# Side chains at the interface of a minibinder for ribosomal protein S23

The target is 30S ribosomal protein S23 from Bacteroidota: MKPHRNLKAWGDSISLIKEVYLVTKSFPKEELFGTTSQMRRAALSIPLNIAEGAARTSKKEFVRFLDISIGSIAELDTLLIISFELEFLSNEEFHLLNNKLDLIGKLVYGLKRKLLSE

The starting design is an 85-residue minibinder: SEDEERREELLIFGSHIYDFIQNGGVSLKNVLEVLSAFVSKYAKEEVEMLKRVIKIAHDKGMSMEEFEKLQRKESKKVMKILKKR

Co-folded model of the target and the binder:
């Protein structure tokens, strides 16, 4: 059973991972174990924790995993800003990723609020 | 080299994935699903190697160090296969 596949937040966050890998491929090579690695790990965390939480039988457990995803969203948001300030990202790349991440954040937060109101 | 850089990227990706299982409470099933989504990014042989190594490491309860040694050994074999093409 794969209940997370019906969640737009999950699908959009899978797409986000692919975009993060594409843009970080052009980052300076010395960032491979630095900013590149940190951004890729944060991006991977988002859908993995959505899927893990959706598999739990308890709303409280689901919310706990969504909180982990929210933390990773905040981390990636910070890393995007840092990467833009360091000129690793073009203006177009920054706004594309920032907009995708903002939408995902709204979806995850909305899901959390729904679960807490039930 | 470009080949070694590509291999290091794959190994870092594999280490992140195994760490999510070992320390993040993420199931093997969900990890394998994310790996399958990356076939267009990595070669099929690379993805299948990671799936195999992660499954072996998970089933045997390997440490991160043991996992990293295994994936380095197996990735050399995959690099040879891809160079023949």
């Amino acid at each position: 059973m794969k209940p997370h596949r019906n969640l737009k937040a999950w699908g959009d966050s899978i797409s986000l991972i692919k975009e993060v890998y594409l843009v970080t491929k052009s980052f300076p090579k010395e960032e491979l174990f630095g900013t590149t690695s940190q951004m890729r790990r944060a991006a991977l965390s988002i859908p993995l924790n959505i899927a893990e939480g959706a598999a739990r039988t308890s709303k409280k457990e689901f919310v706990r995993f969504l909180d982990i995803s929210i933390g990773s969203i905040a981390e990636l948001d910070t890393l995007l800003i840092i990467s833009f300030e360091l000129e690793f990202l073009s203006n177009e790349e920054f706004h594309l990723l920032n907009n995708k991440l903002d939408l995902i954040g709204k979806l995850v937060y909305g899901l959390k609020r729904k679960l807490l109101s039930e | 080299s470009e080949d070694e850089e590509r291999r290091e990227e794959l190994l870092i990706f594999g280490s992140h994935i195994y760490d999510f299982i070992q320390n993040g409470g993420v199931s093997l099933k969900n990890v394998l699903e994310v790996l399958s989504a990356f076939v267009s990014k990595y070669a099929k042989e690379e993805v299948e190697m990671l799936k195999r190594v992660i499954k072996i490491a998970h089933d045997k309860g390997m440490s991160m160090e043991e996992f990293e040694k295994l994936q380095r050994k197996e990735s050399k074999k995959v690099m040879k296969i891809l160079k023949k093409r």

The site is mostly helical. Target Leu44 and Leu48 form a hydrophobic center, extended by Ile17 and Tyr21, while Leu32 and Phe33 offer a separate patch. Around these lie charged target residues, including Arg5, Lys25, Lys29, Arg40, Arg41 and Glu52. The binder meets this surface with its first two helices and the loop between them.

Every structure here, and every gain, loss or tie, is a computed estimate rather than a measurement. Each variant is made from the best design so far, called the template, and compared with it.

## 1. Binder position 16

Aspartate in place of His16 is disfavored by the calculation. In the first helix, histidine hydrogen-bonds to target Ser37 and rests against Ser37 and Arg41. Aspartate makes a salt bridge to Arg41 but gives up Ser37, and binder Phe38 loses contact with target Leu44. The new charge pair apparently does not cover those losses.

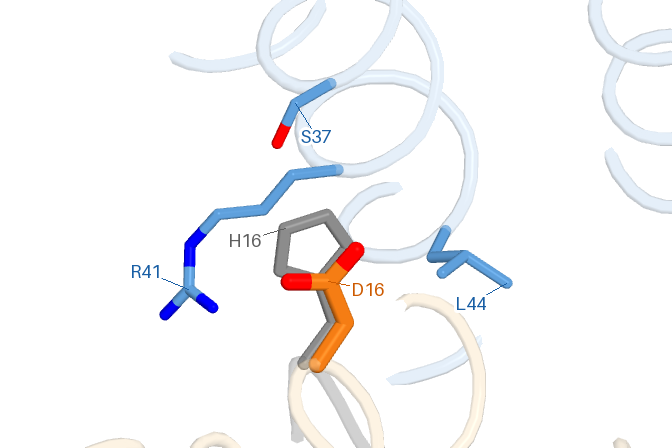
Aspartate in place of His16 near target Ser37, Arg41 and Leu44, with the old side chain gray, the new one orange and target residues blue. Only one of the repeated predictions is pictured each time, with dashes for its possible hydrogen bonds; the discussion ignores those that don't recur across predictions.

## 2. Binder position 26

Isoleucine in place of Val26 scores above the template. From the binder's loop, valine reaches only target Leu48, whereas isoleucine also lies against Asn49 and Glu52. The extra carbon probably fills space that valine leaves open. This variant becomes the template.

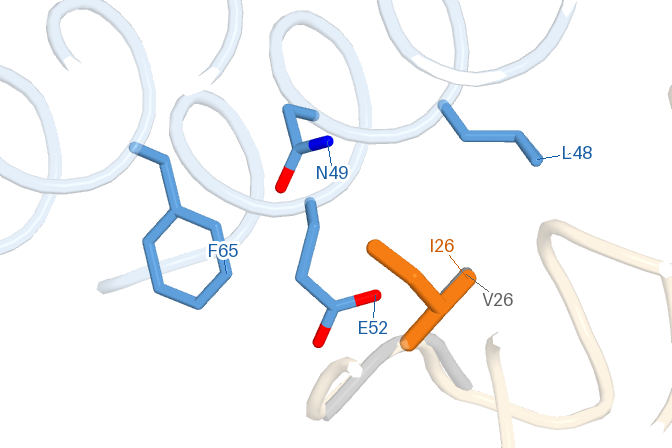
Isoleucine in place of Val26, with target Leu48, Asn49, Glu52 and Phe65.

## 3. Binder positions 9 and 25

Methionine in place of Glu9, with isoleucine in place of Gly25, scores far below the template. Glu9 in the template pairs with target Arg40, and Gly25 grazes target Glu52, Arg56 and Phe65. The variant cannot be placed reliably on the target. Losing the charge, crowding a loop that may need glycine's flexibility, or both could be responsible.

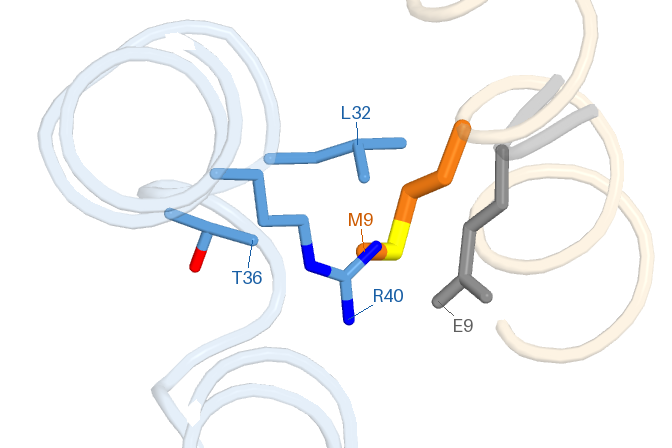
Methionine in place of Glu9, overlaid on the template's pose beside target Leu32, Thr36 and Arg40.

## 4. Binder positions 8 and 26

Together, alanine in place of Glu8 and arginine in place of Ile26 are strongly disfavored. Position 8 hardly meets the target in either form. Arginine hydrogen-bonds to target Asn49 and leans on Glu52 and Phe65, but abandons Leu48. That lost hydrophobic contact is a plausible cause, though the substitutions are not tested separately.

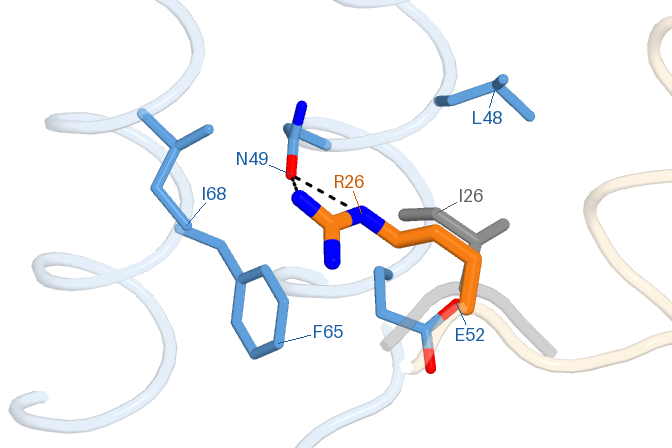
Arginine in place of Ile26, among target Leu48, Asn49, Glu52, Phe65 and Ile68.

## 5. Binder position 5

Glutamine in place of Glu5 scores about level with the template. The neutral side chain still touches target Lys29 but no longer forms a salt bridge, suggesting that this charge pair contributes little. The template keeps Glu5.

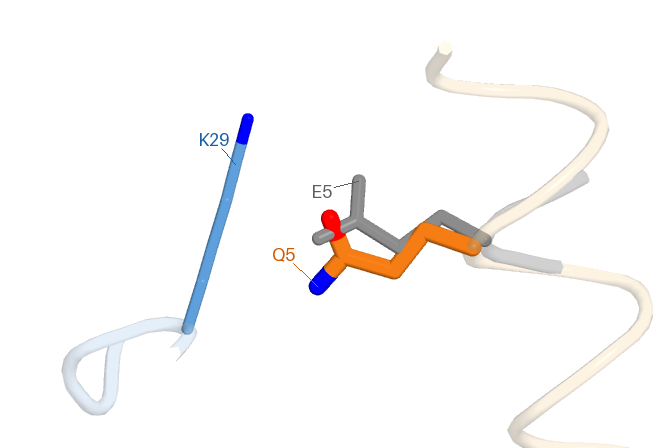
Glutamine in place of Glu5, next to target Lys29.

## 6. Binder positions 30 and 33

With valine in place of Asn30 and lysine in place of Glu33, both in the second helix, the design scores below the template. Valine touches target Ala51 and Glu52 but cannot keep asparagine's hydrogen bond to Glu52. Glu33 hydrogen-bonds to target His4, pairs with Arg5 and lies against Trp10, while lysine finds no stable partner. Either loss could matter, and packing also shifts elsewhere.

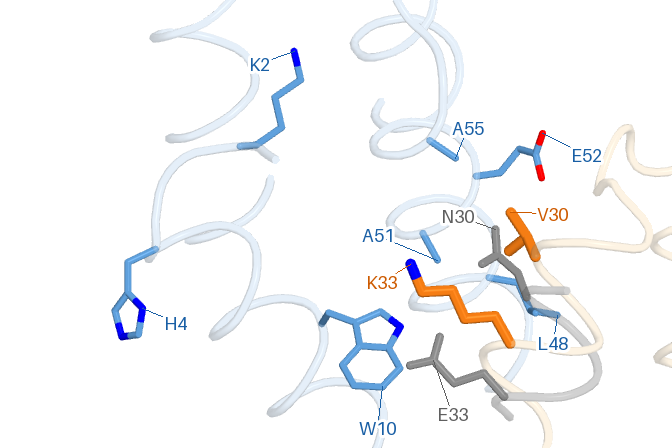
Valine in place of Asn30 and lysine in place of Glu33, near target His4, Trp10, Ala51 and Glu52.

## 7. Binder positions 8 and 13

Alanine in place of Glu8, with leucine in place of Phe13, is favored by the calculation. Position 8 stays on the fringe. Leucine keeps phenylalanine's contact with target Leu44 and drops the one with Tyr21. Nearby, binder Glu9 gains a salt bridge to target Lys25, and binder His16 exchanges packing against target Ser37 for a hydrogen bond to its backbone and contact with Leu44.

The smaller leucine may let the first helix settle better, but neither substitution can take sole credit. Both enter the template.

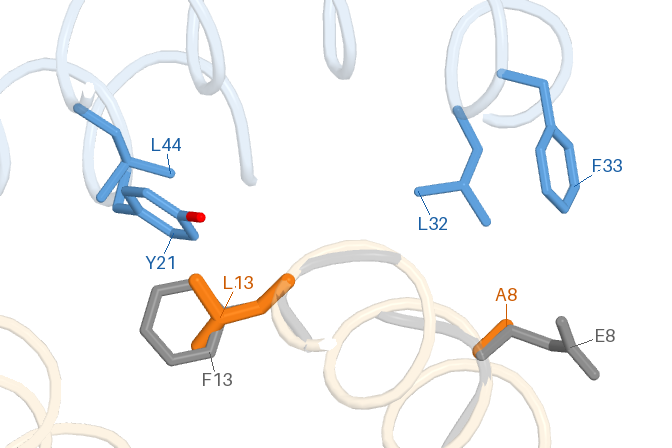
Leucine in place of Phe13 and alanine in place of Glu8, with target Tyr21, Leu32, Phe33 and Leu44.

## 8. Binder position 26

Leucine in place of Ile26 scores below the template. It retains target Leu48, Asn49 and Glu52 and even adds Phe65, so the local contacts do not explain the result. Farther away, binder Glu33 loses its packing against target His4 and Trp10, hinting that the different branching shifts the second helix.

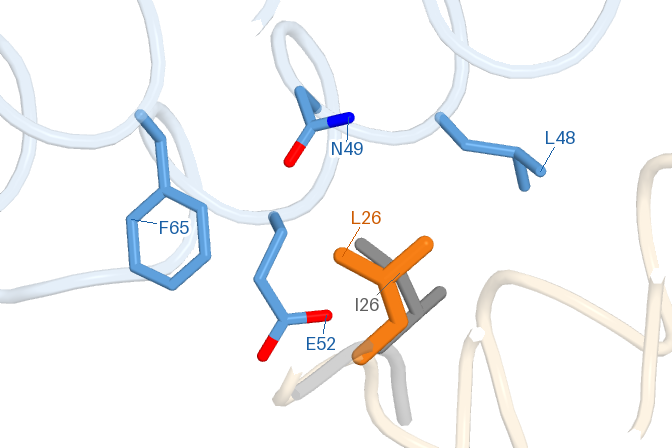
Leucine in place of Ile26, beside target Leu48, Asn49, Glu52 and Phe65.

## 9. Binder positions 12 and 20

Tryptophan in place of Ile12 and glutamate in place of Phe20 put the score far below the template's. Ile12 normally sits against target Leu32 and Phe33, and Phe20 covers target Arg41, Leu44, Ser45 and Leu48. No dependable arrangement emerges for the variant. Tryptophan may be too bulky, and burying glutamate against leucines is likely to be costly.

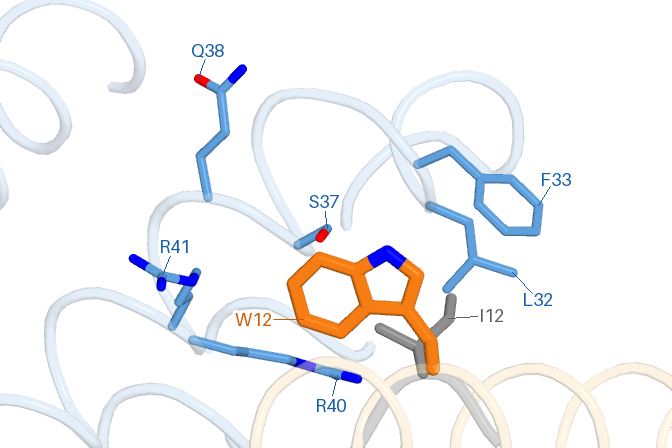
Tryptophan in place of Ile12, superimposed on the template's pose near target Leu32, Phe33, Ser37 and Arg40.

## 10. Binder positions 12 and 33

Combining valine in place of Ile12 with lysine in place of Glu33 is heavily disfavored. The shorter valine holds target Phe33 but loses Leu32. Lysine keeps only target Trp10, forfeiting the hydrogen bond to His4 and the salt bridge to Arg5. Binder Glu9 also parts from target Lys25. Contacts thin along both helices, so the cost may be shared.

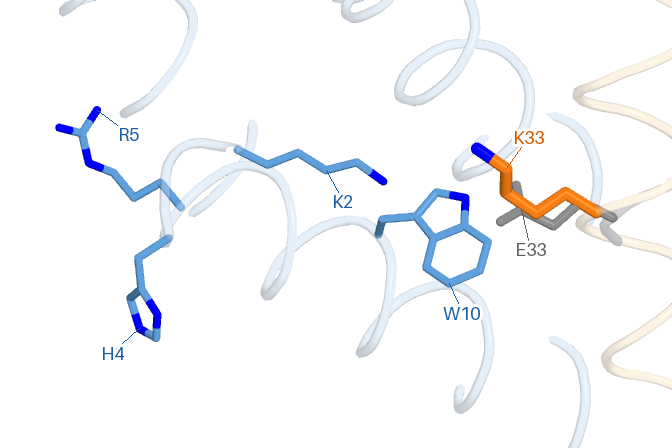
Lysine in place of Glu33, with target Lys2, His4, Arg5 and Trp10.

## 11. Binder positions 8 and 9

A variant with leucine in place of Ala8 and lysine in place of Glu9 scores below the template. Leucine makes fuller contact with target Leu32. Lysine, however, loses glutamate's salt bridges to target Lys25 and Arg40 and brings a positive charge close to Arg40, which probably outweighs the added packing.

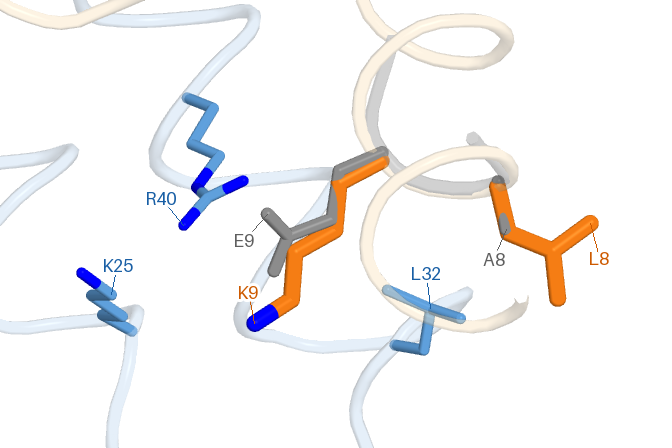
Lysine in place of Glu9 and leucine in place of Ala8, near target Lys25, Leu32 and Arg40.

## 12. Binder position 9

Tyrosine in place of Glu9 is disfavored by the calculation. Contact with target Leu32 survives, but the salt bridges to Lys25 and Arg40 do not. Binder His16 also lets go of target Leu44 and the Ser37 backbone, as it does in variant 11. Since even a neutral replacement carries a cost, the negative charge itself appears useful.

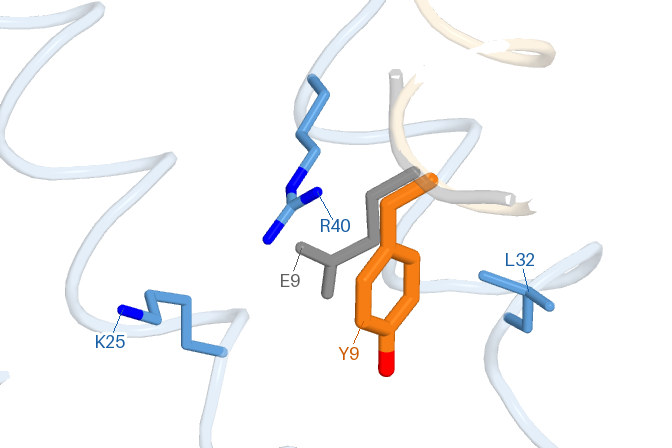
Tyrosine in place of Glu9, beside target Lys25, Leu32 and Arg40.

## 13. Binder positions 26 and 41

Leucine in place of Ile26, paired with arginine in place of Lys41, scores below the template. Here leucine loses target Asn49. Arginine rests on target Tyr21, which lysine only brushes, but approaches the positive Lys25 and Arg40, and binder Glu9 loses its bridge to target Lys25. Leucine is already disfavored alone, so arginine's share is unclear.

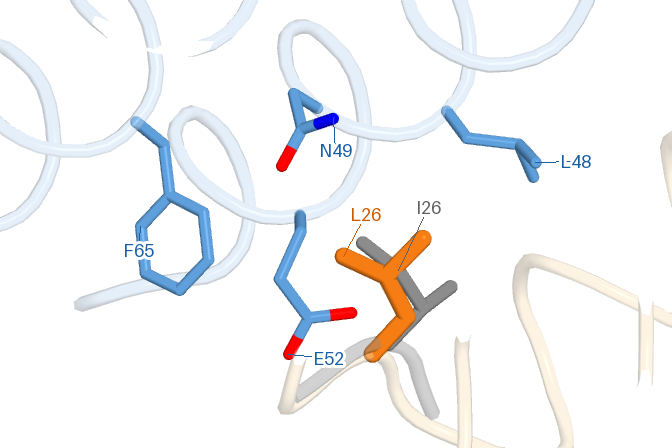
Leucine in place of Ile26, with target Leu48, Asn49, Glu52 and Phe65.

## 14. Binder position 16

Lysine in place of His16 scores far below the template. Histidine hydrogen-bonds to the side chain and backbone of target Ser37 while fitting against Arg41 and Leu44. With lysine, the binder's placement becomes uncertain. A flexible, positive side chain probably cannot mimic the ring's geometry and may be repelled by target Arg41.

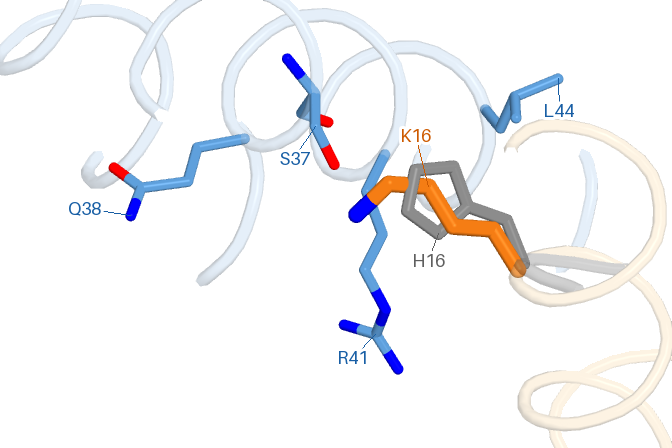
Lysine in place of His16, laid over the template's pose with target Ser37, Gln38, Arg41 and Leu44.

## 15. Binder position 13

With isoleucine in place of Leu13, the design is disfavored. The side chain switches from target Leu44 to Tyr21, and binder His16 loses both target Leu44 and its hydrogen bond to the Ser37 backbone. The two isomers are equal in size, so shape is the likely issue: isoleucine branches closer to the helix backbone.

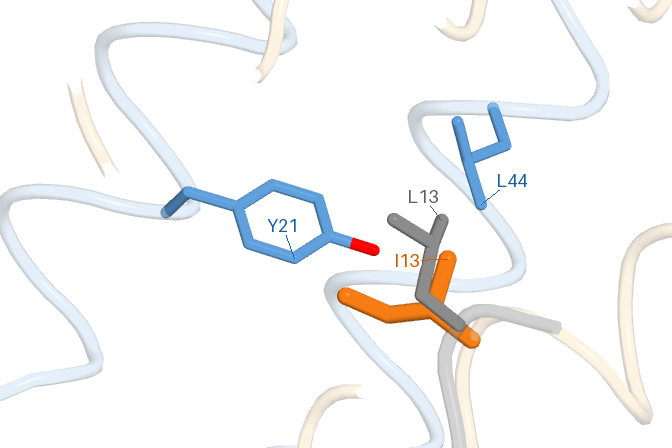
Isoleucine in place of Leu13, near target Tyr21 and Leu44.

## 16. Binder positions 13 and 26

Phenylalanine in place of Leu13, with lysine in place of Ile26, is strongly disfavored by the calculation. Phenylalanine regains target Tyr21, while binder His16 loses its bond to the target Ser37 backbone and binder Phe38 leaves target Leu44. Lysine keeps isoleucine's partners and adds a hydrogen bond to target Asn49, so its contacts reveal no defect. Holding a charge beside target Leu48 could still be costly.

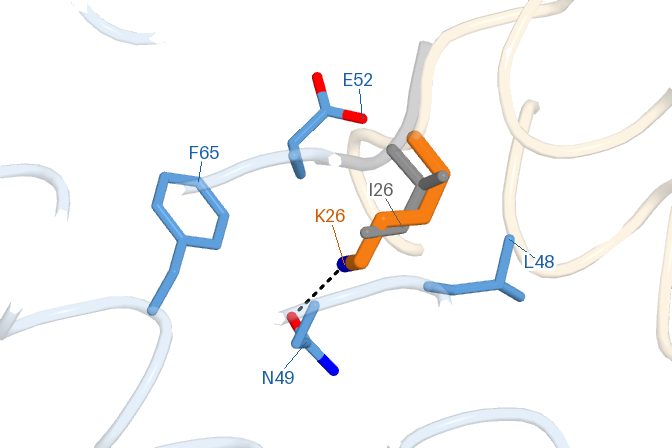
Lysine in place of Ile26, among target Leu48, Asn49, Glu52 and Phe65.

## 17. Binder positions 20 and 38

Methionine in place of Phe20 and leucine in place of Phe38 together score below the template. Methionine keeps target Arg41 and Ser45 but misses Leu44 and Leu48. The new leucine only skims target Ile17 and Leu44 and loses Tyr21. Binder His16 also stops hydrogen-bonding to target Ser37. Both replacements are hydrophobic, which suggests that ring size and shape matter at one or both positions.

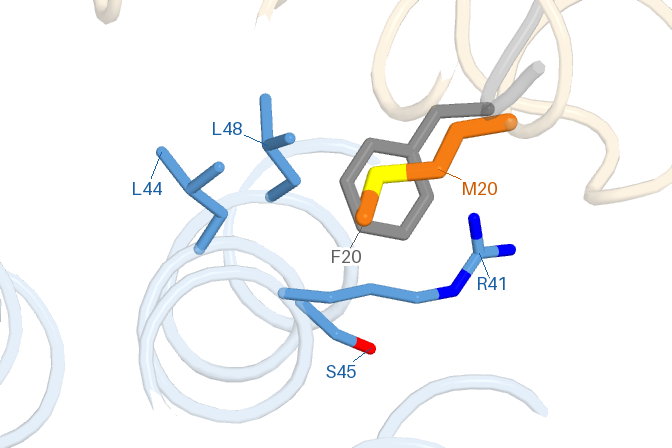
Methionine in place of Phe20, with target Arg41, Leu44, Ser45 and Leu48.

## 18. Binder position 38

Tryptophan in place of Phe38 is disfavored. The larger ring keeps target Ile17 and Tyr21 but loses Leu44. Binder Val34 and Ala37 pick up target Ile14, while binder His16 loses target Leu44 and the Ser37 backbone. The added bulk may tilt the binder away from the center of the site.

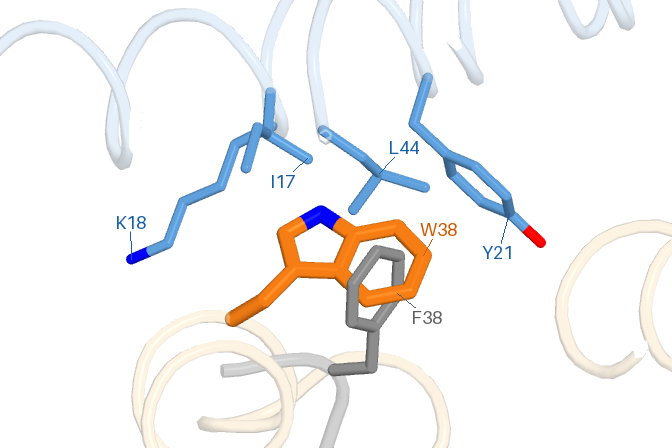
Tryptophan in place of Phe38, beside target Ile17, Lys18, Tyr21 and Leu44.

## What this target wants from a binder

The best design is variant 7: SEDEERRAELLILGSHIYDFIQNGGISLKNVLEVLSAFVSKYAKEEVEMLKRVIKIAHDKGMSMEEFEKLQRKESKKVMKILKKR

It carries alanine in place of Glu8, leucine in place of Phe13 and isoleucine in place of Val26. It scores far above the starting design, and its interface is predicted with confidence.

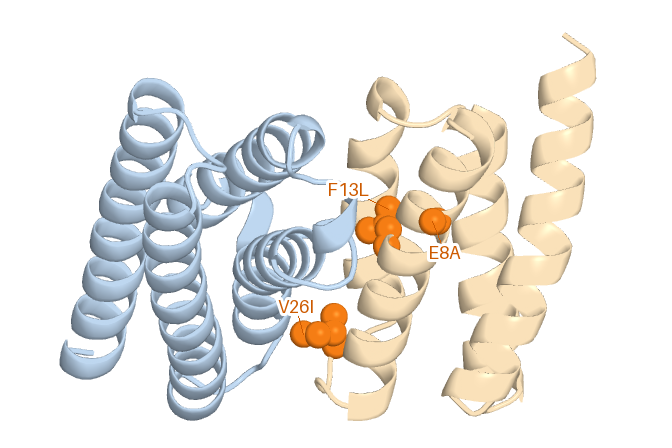
The final complex, with the target pale blue, the binder pale orange and side chains that differ from the start shown as orange spheres.

The predictions favor closely fitted hydrophobic cover over target Leu44 and Leu48, supplied by binder Leu13, Phe20, Ile26, Val34 and Phe38, with binder Ile12 on the neighboring patch. Shape counts: isoleucine is preferred to valine or leucine at 26, leucine to isoleucine at 13, and phenylalanine to tryptophan at 38. Support for Ile12 and Phe20 comes only from paired substitutions, and Val34 is untested.

Around that center, the calculation favors matched polar partners: histidine at 16 for target Ser37, glutamate at 9 for target Lys25 and Arg40, and, on paired evidence, glutamate at 33 for target His4 and Arg5. The charge at binder position 5 appears dispensable, and position 8 makes little contact.

The predictions argue against positive residues at binder positions 9, 16, 26 and 33, although only at 16 is one tested alone. They also caution against substitutions that uncover target Leu44 or disturb the hydrogen bonding of binder His16, even when new contacts appear elsewhere.